# Editing a minibinder against an acetyltransferase

Our target was an acetyltransferase, or possibly one domain of it. The site ran across several short strands and their neighboring loops, offering both nonpolar side chains and exposed backbone.

Target sequence: MLQFAPILSIQPTLLAPNVKIFTAAHPLNAEERLNGGESGQPVTIGDNCWIGGGAIINPNVTLGNNVVVASGVVVTKSFGDNVLISGCPTRVIKELK

We began with a 65-residue minibinder: SPGMPKGMLAFVDLVMEGEVSDELYSVADYEAMLRLVRKNAETPKDYERARALARMVARARRRAQ

Modelled complex:
Amino acid sequence: MLQFAPILSIQPTLLAPNVKIFTAAHPLNAEERLNGGESGQPVTIGDNCWIGGGAIINPNVTLGNNVVVASGVVVTKSFGDNVLISGCPTRVIKELK
Amino acid sequence: SPGMPKGMLAFVDLVMEGEVSDELYSVADYEAMLRLVRKNAETPKDYERARALARMVARARRRAQ
């Protein structure tokens, strides 16, 4: 699981420069904590991925293995394995294999 | 082979086969891909990928002008 800021070295997955990964929508107020709210909306990126430069990964996104993200896209939802994703909004452009 | 994401290699192969556009990445991304493939190339296919990536870099540079 990738947490805010440190690049997780899940090999061999590479993040190009200026990739931003957001894992939390802070702050949690007292009511949210009392209602069982949790800090952090994790981002998970599998193995063998390439995340293009300048891409933004929103909170609570899971990317599978062999996912290729085009430069500069904003990833707003989860995607499974073996896909090339791009577009606004982000979609599967091609299956890999 | 550690150090080369299989998804990236699959993308390069699709571009080489004409199945997907090479306009999805910036010059900097293609340069990084090329450096990685050159560093880790072991098979004839890897060298073919490196040559294709060099062409992708050249095309991306022209697009950025």

Its first helix lay near the target's N48, V68 and L96, a loop crossed A70, S71 and L84, and its second helix met W50. A script chose the edits, making each variant from the best design so far, the incumbent. All structures and binding effects here were predictions, not measurements, and may be mistaken.

## P5N and G7A

In the starting binder, P5 rested against the target's P12, L14 and N48, while G7 shared a backbone hydrogen bond with N48. With P5N and G7A, the variant ranked far lower. N5 reached the target's W50 and the backbone of C49, but A7 met target N66 and lacked the N48 bond. That missing bond may have been the cost.

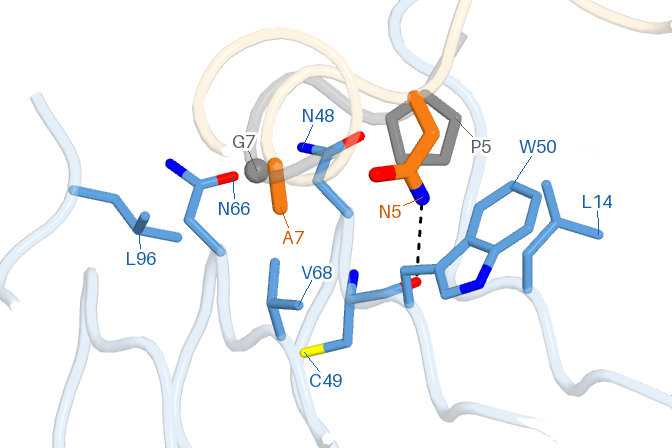
P5N and G7A near target N48, C49, W50 and N66, with old side chains gray, new ones orange and target residues blue. Here and below, any dashes link polar atoms that lie close in one sampled model; the description keeps to bonds found in a majority of the models.

## P5L

P5L changed only the proline lying against target P12, L14 and N48. Predicted affinity fell sharply, and the binder could not be placed reliably. Leucine preserved the nonpolar character, so that alone was apparently not enough here.

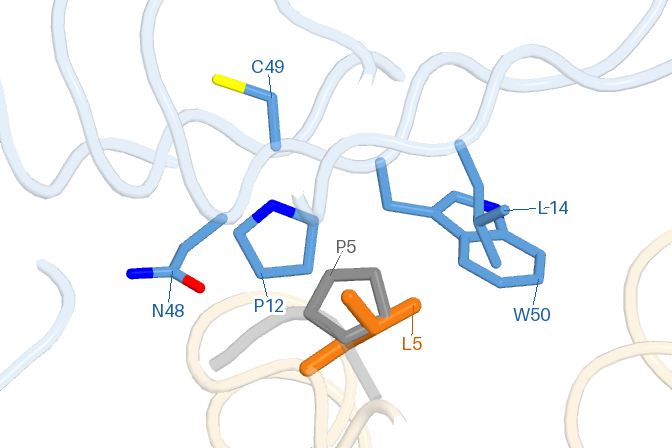
P5L beside target P12, L14 and N48.

## M8Y and L36M

M8Y replaced a methionine touching target W50, and L36M a leucine touching target L14. The result was a large predicted loss, with no dependable pose. A rigid ring may have crowded W50, although either edit could have been responsible.

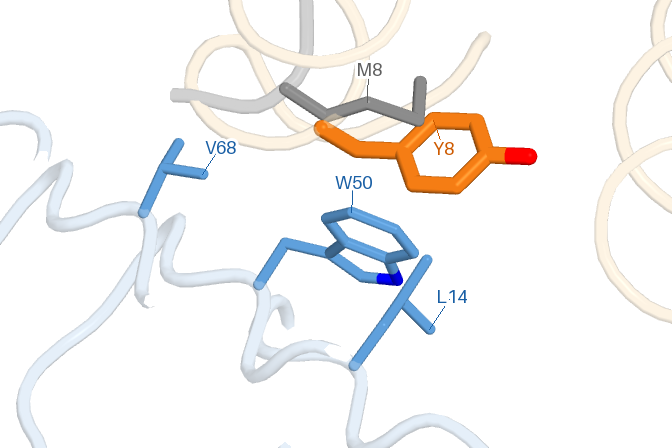
M8Y with target L14, W50 and V68.

## P5N, F11V, L14F and D29E

Here P5N, by target N48, came with F11V, which shrank a ring lying on target V68 and L84. L14F enlarged a binder residue grazing target K94 to L96, and D29E lengthened an acid bonded to target G53 and S71. The variant scored far below the incumbent. E29 kept those bonds, but V11 no longer reached V68, and the binder's K6 and G7 let go of N48. The first helix had probably lost its seating.

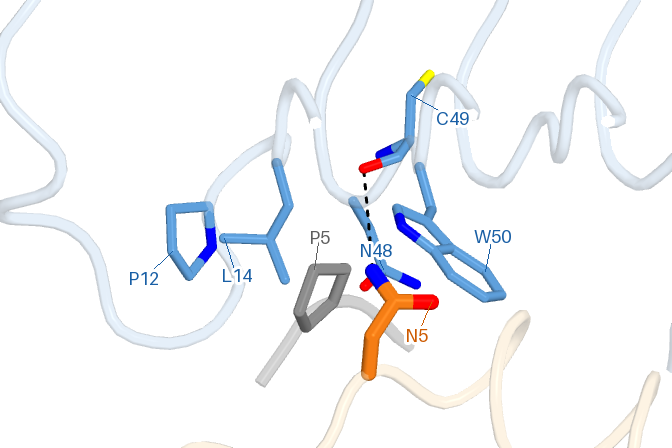
P5N among target P12, N48, C49 and W50.

## L24I

The binder's L24 lay against target A70 and L84, its backbone bonded to that of S71. L24I left the ranking essentially unchanged, and we kept the incumbent. Isoleucine made the same contacts, as one might expect from an equally sized nonpolar side chain.

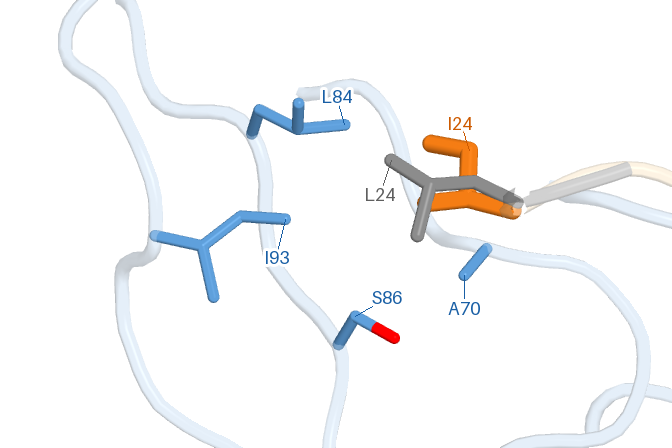
L24I next to target A70 and L84.

## G3A, F11Y, D29E and A32P

G3A altered a glycine that brushed target P12, and F11Y the ring on target V68 and L84. In the second helix, D29E changed the partner of target G53 and S71, and A32P a neighbor of target W50. This variant ranked lower. Y11 held its contacts and E29 its hydrogen bonds, but P32 scarcely reached W50, and binder S26 lost its bond to S71. Proline, lacking a backbone NH, may have distorted the helix.

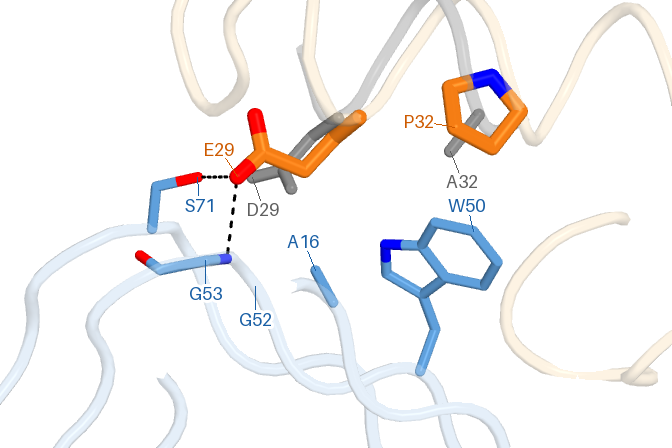
D29E and A32P near target A16, W50, G53 and S71.

## P5F, G7S, E19A and L36M

P5F and G7S changed two partners of target N48, E19A removed the acid paired with target K94, and L36M replaced the leucine on target L14. Predicted affinity fell a long way. No trustworthy pose emerged, so contacts could not tell us which edit mattered.

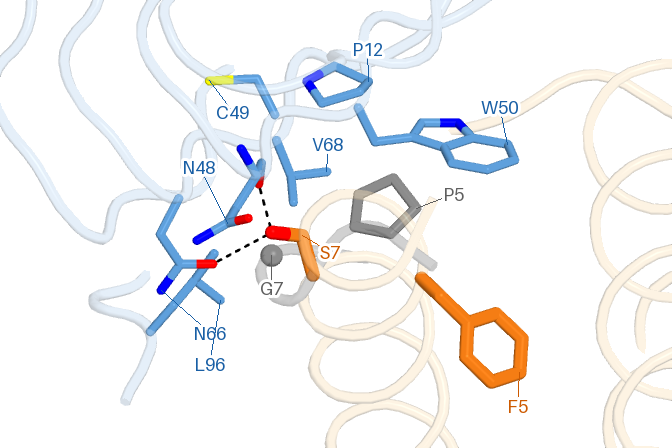
G7S and P5F around target P12, N48 and W50.

## L36H

L36H put a more polar ring in place of the leucine touching target L14. The variant scored below the incumbent. Histidine still touched that residue, so the contacts left the loss unexplained.

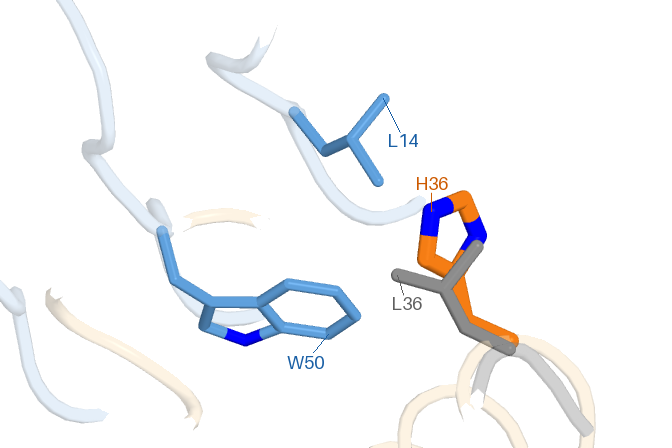
L36H with target L14 and W50.

## P5D, G7S, L14F and L24V

P5D and G7S again altered the stretch against target N48. They came with L14F, at the fringe of target K94 to L96, and L24V, which shortened the side chain on target A70 and L84. The predicted loss was large, and the binder's placement was uncertain. Disturbing the start of the first helix was one plausible cause.

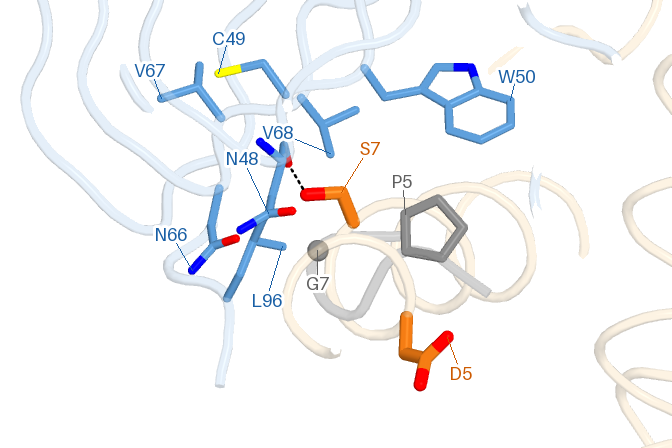
G7S and P5D near target N48, C49 and N66.

## G3N, P5N, A32L and Y47R

G3N changed the glycine skimming target P12, and P5N the proline on target P12, L14 and N48. A32L enlarged a contact with target W50, while Y47R sat in the third helix, without a steady partner. The variant ranked higher and became the incumbent, carrying all four edits forward.

N5 bonded to the backbone of target C49 and lay against N48 and W50, while binder G7 kept its N48 bond, unlike in the earlier P5N variants. Binder L32 and L36 both met W50, and N3 and R47 made no lasting contact. Fuller enclosure of the tryptophan may have helped, but no single edit could take the credit.

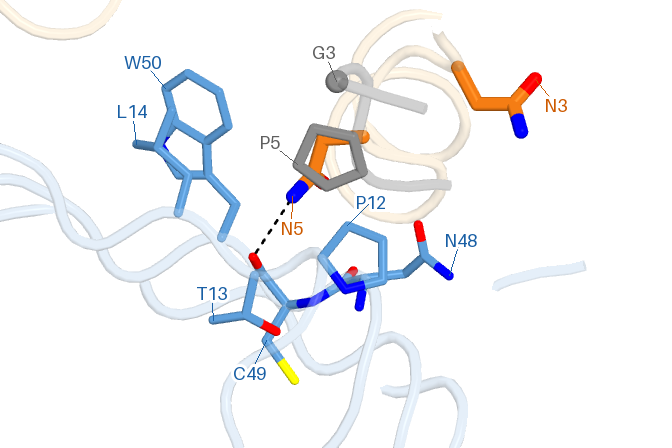
P5N and G3N beside target P12, N48, C49 and W50.

## K6N, G7L, Y25F and L32M

K6N and G7L replaced the two residues whose backbones bonded to target N48. Y25F removed a hydroxyl bonded to the backbone of target V69, and L32M exchanged the leucine on target W50. Against the new incumbent, predicted affinity fell steeply. F25 kept the ring's contacts, but both N48 bonds vanished and M32 only grazed W50. L7 touched several target residues, which suggested that extra packing was a poor substitute for backbone pairing.

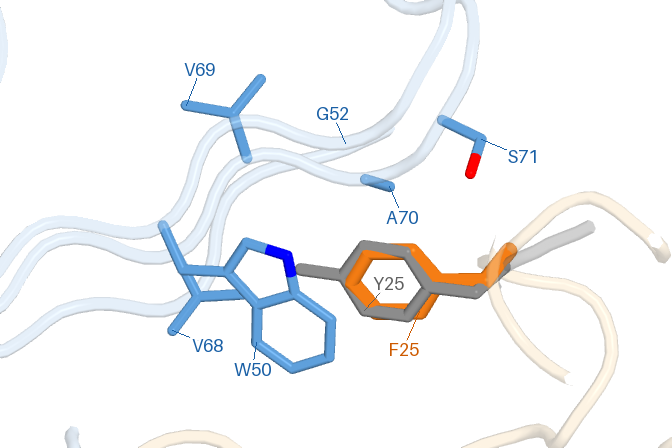
Y25F among target W50, G52, V68, V69 and A70.

## K6M, G7A, A10E and V20L

K6M and G7A revisited the pair at target N48, joined by A10E against target L96 and V20L against target L84 and K94. This combination ranked far lower. E10 gained a bond to the backbone of target K97, but A7 lost its N48 bond and L20 left L84. Even a methyl group at binder position 7 may have prevented a close approach.

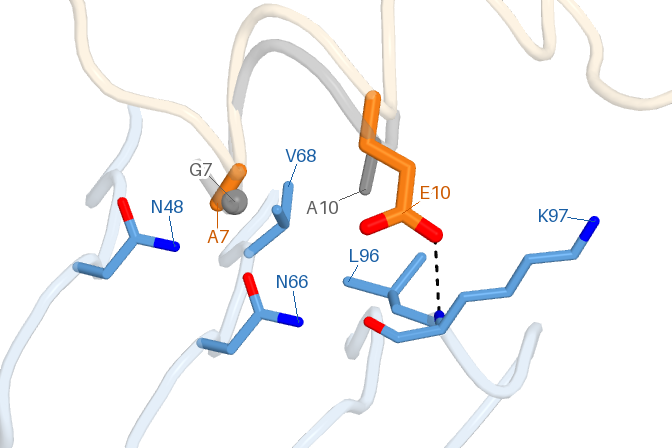
G7A and A10E with target N48, L96 and K97.

## M4L, M8F, E17D and E19D

M4L and E17D changed residues in marginal contact with target N48 and K97, respectively. M8F replaced the methionine on target W50, and E19D shortened the acid paired with target K94. A large predicted loss followed. F8 still met W50, but binder N5 no longer did, and D19 lost the salt bridge. Aspartate was probably too short, and the new ring may have displaced N5.

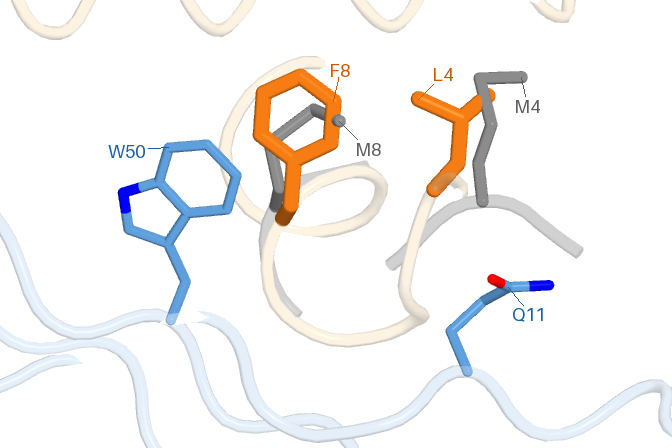
M8F and M4L near target Q11 and W50.

## G7E and M33P

G7E added a charged side chain at the backbone link to target N48, and M33P replaced a helical methionine on target W50. The variant scored far below the incumbent and had no convincing pose. Crowding at the glycine site or a broken second helix could each have accounted for that.

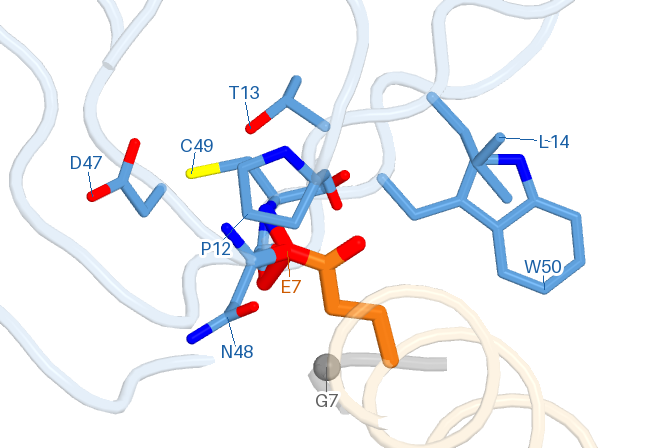
G7E beside target D47, N48 and C49.

## D29K and L36H

D29K reversed the charge of the residue bonded to target G53 and S71, and L36H changed the leucine now lying on target W50. Predicted affinity fell heavily, leaving the pose unresolved. Lysine's side chain cannot accept hydrogen bonds as aspartate's does, which made it the likelier culprit.

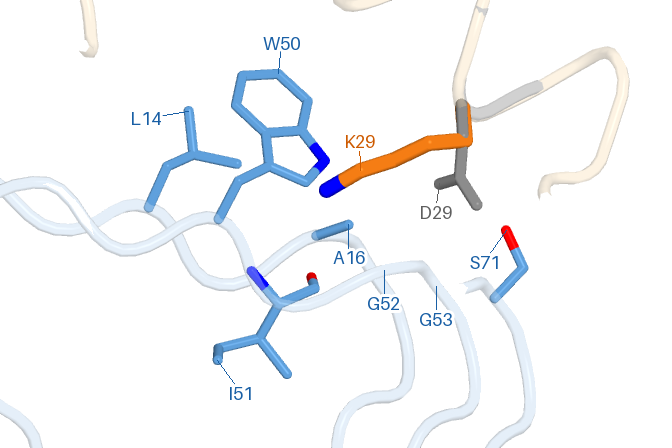
D29K, with the variant laid onto the earlier design's pose, near target G52, G53 and S71.

## L24I and L36H

L24I changed the leucine that touched target L84 and paired with the backbone of S71, while L36H changed the one on target W50. Together they gave a predicted gain, and both entered the incumbent. I24 kept those contacts and added target A70, H36 lay on W50, and binder L32 reached target A16.

In the starting design, L24I had been neutral and L36H a loss. Histidine then faced target L14, so perhaps it suited the tryptophan better, though the pairing left each edit's share unknown.

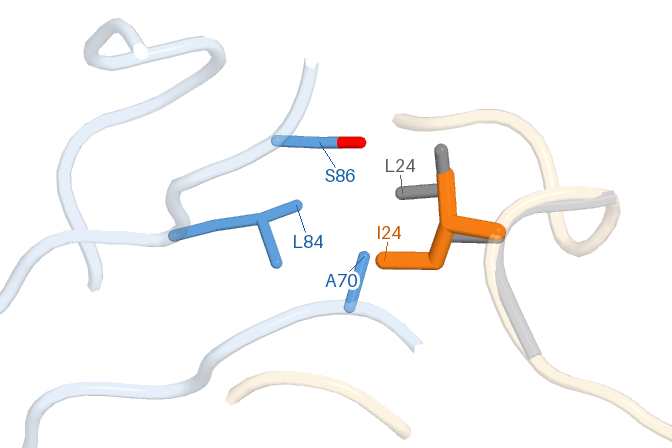
L24I with target A70, L84 and S86.

## L14Y

The binder's L14 now rested on target L96, and L14Y made it a larger, aromatic residue. The variant ranked far lower. Y14 added contact with target K94 and a bond to the backbone of K97, while binder A10 lost L96. The ring may have nudged the helix aside, but the contacts hardly explained so large a drop.

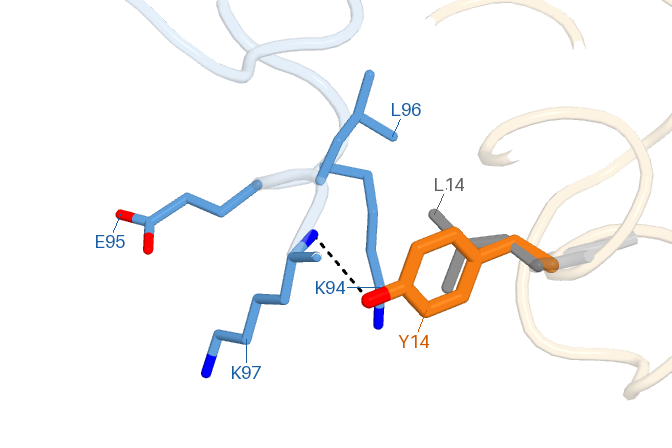
L14Y alongside target K94, E95, L96 and K97.

## Y25F

Binder Y25 sat among target W50, G52 and V68 through S71, hydrogen bonded to the backbone of V69. With Y25F alone, predicted affinity rose, and the edit was kept. Phenylalanine preserved all the packing without that bond, so the hydroxyl may have cost more to bury than it repaid. The earlier loss involving Y25F probably came from its companion edits.

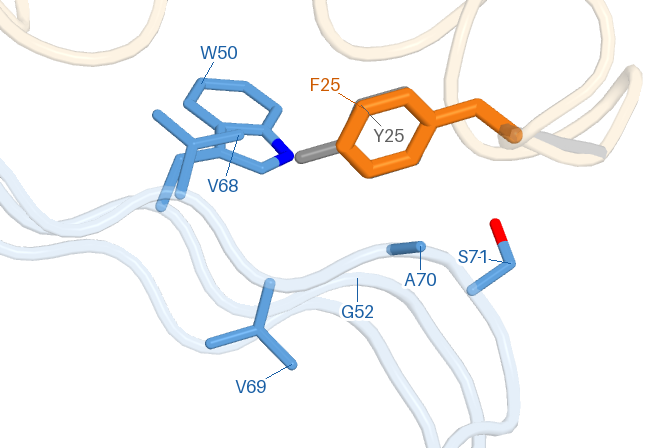
Y25F surrounded by target W50, G52 and V68 through S71.

## A10E, F11D, S26A and M33K

A10E, F11D and M33K put charges at nonpolar contacts: the first with target L96, the second with V68 and L84, the third with W50. S26A changed a residue whose backbone bonded to target S71. The variant scored far below the incumbent, without a reliable pose. Stripping water from charges to press them against nonpolar surfaces was the likely penalty.

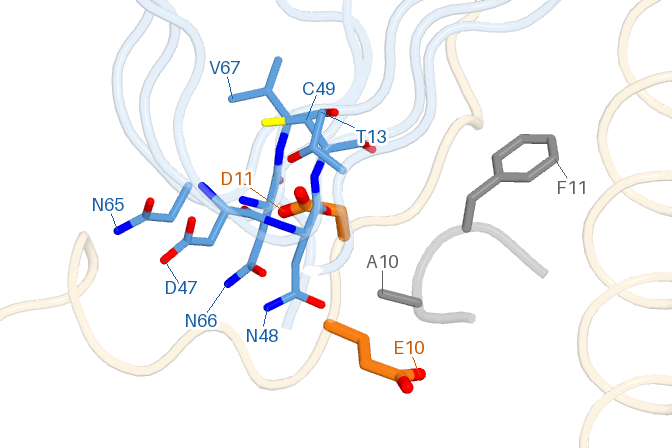
F11D and A10E, with the variant laid onto the earlier design's pose, near target N48, C49 and N66.

## The design with G3N, P5N, L24I, Y25F, A32L, L36H and Y47R

The best design overall was the incumbent left by the lone Y25F edit. It ranked far higher than the start, and its interface was predicted with confidence.

Final sequence: SPNMNKGMLAFVDLVMEGEVSDEIFSVADYELMLRHVRKNAETPKDRERARALARMVARARRRAQ

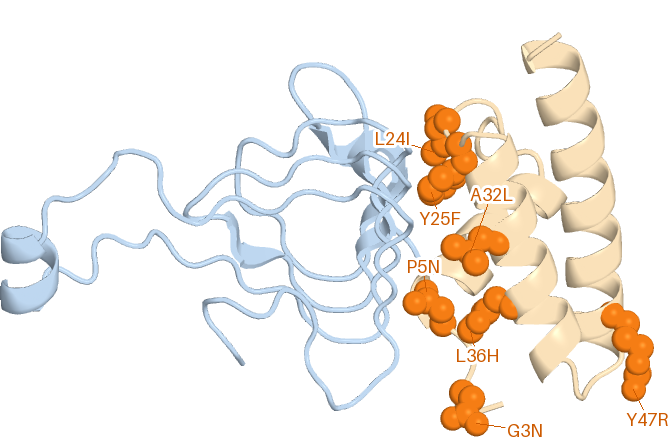
The whole final complex, with the target pale blue, the binder pale orange and side chains that differ from the start as orange spheres.

So what did this target want? The predictions favored a binder that surrounded target W50, using M8, F25, L32, M33 and H36, with phenylalanine preferred to tyrosine at position 25. Nonpolar F11, V20 and I24 covered the target's patch of V68, A70 and L84, and the small A10 met target L96.

Around that core, they favored well-placed polar contacts: the backbones of binder K6 and G7 on target N48, N5 bonded to target C49, the backbones of I24 and S26 on target S71, and the acid D29 at target G53 and S71. Binder E17 and E19 reached target K97 and K94 through salt bridges.

The predictions went against leucine at binder position 5 and tyrosine at 14. They also disfavored every variant that replaced G7, put a ring at 8, shortened E19, placed proline in the second helix or brought charge onto the nonpolar contacts, although those edits always came with others. Added contacts did not guarantee a predicted gain, and P5N and L36H were favored only in particular combinations.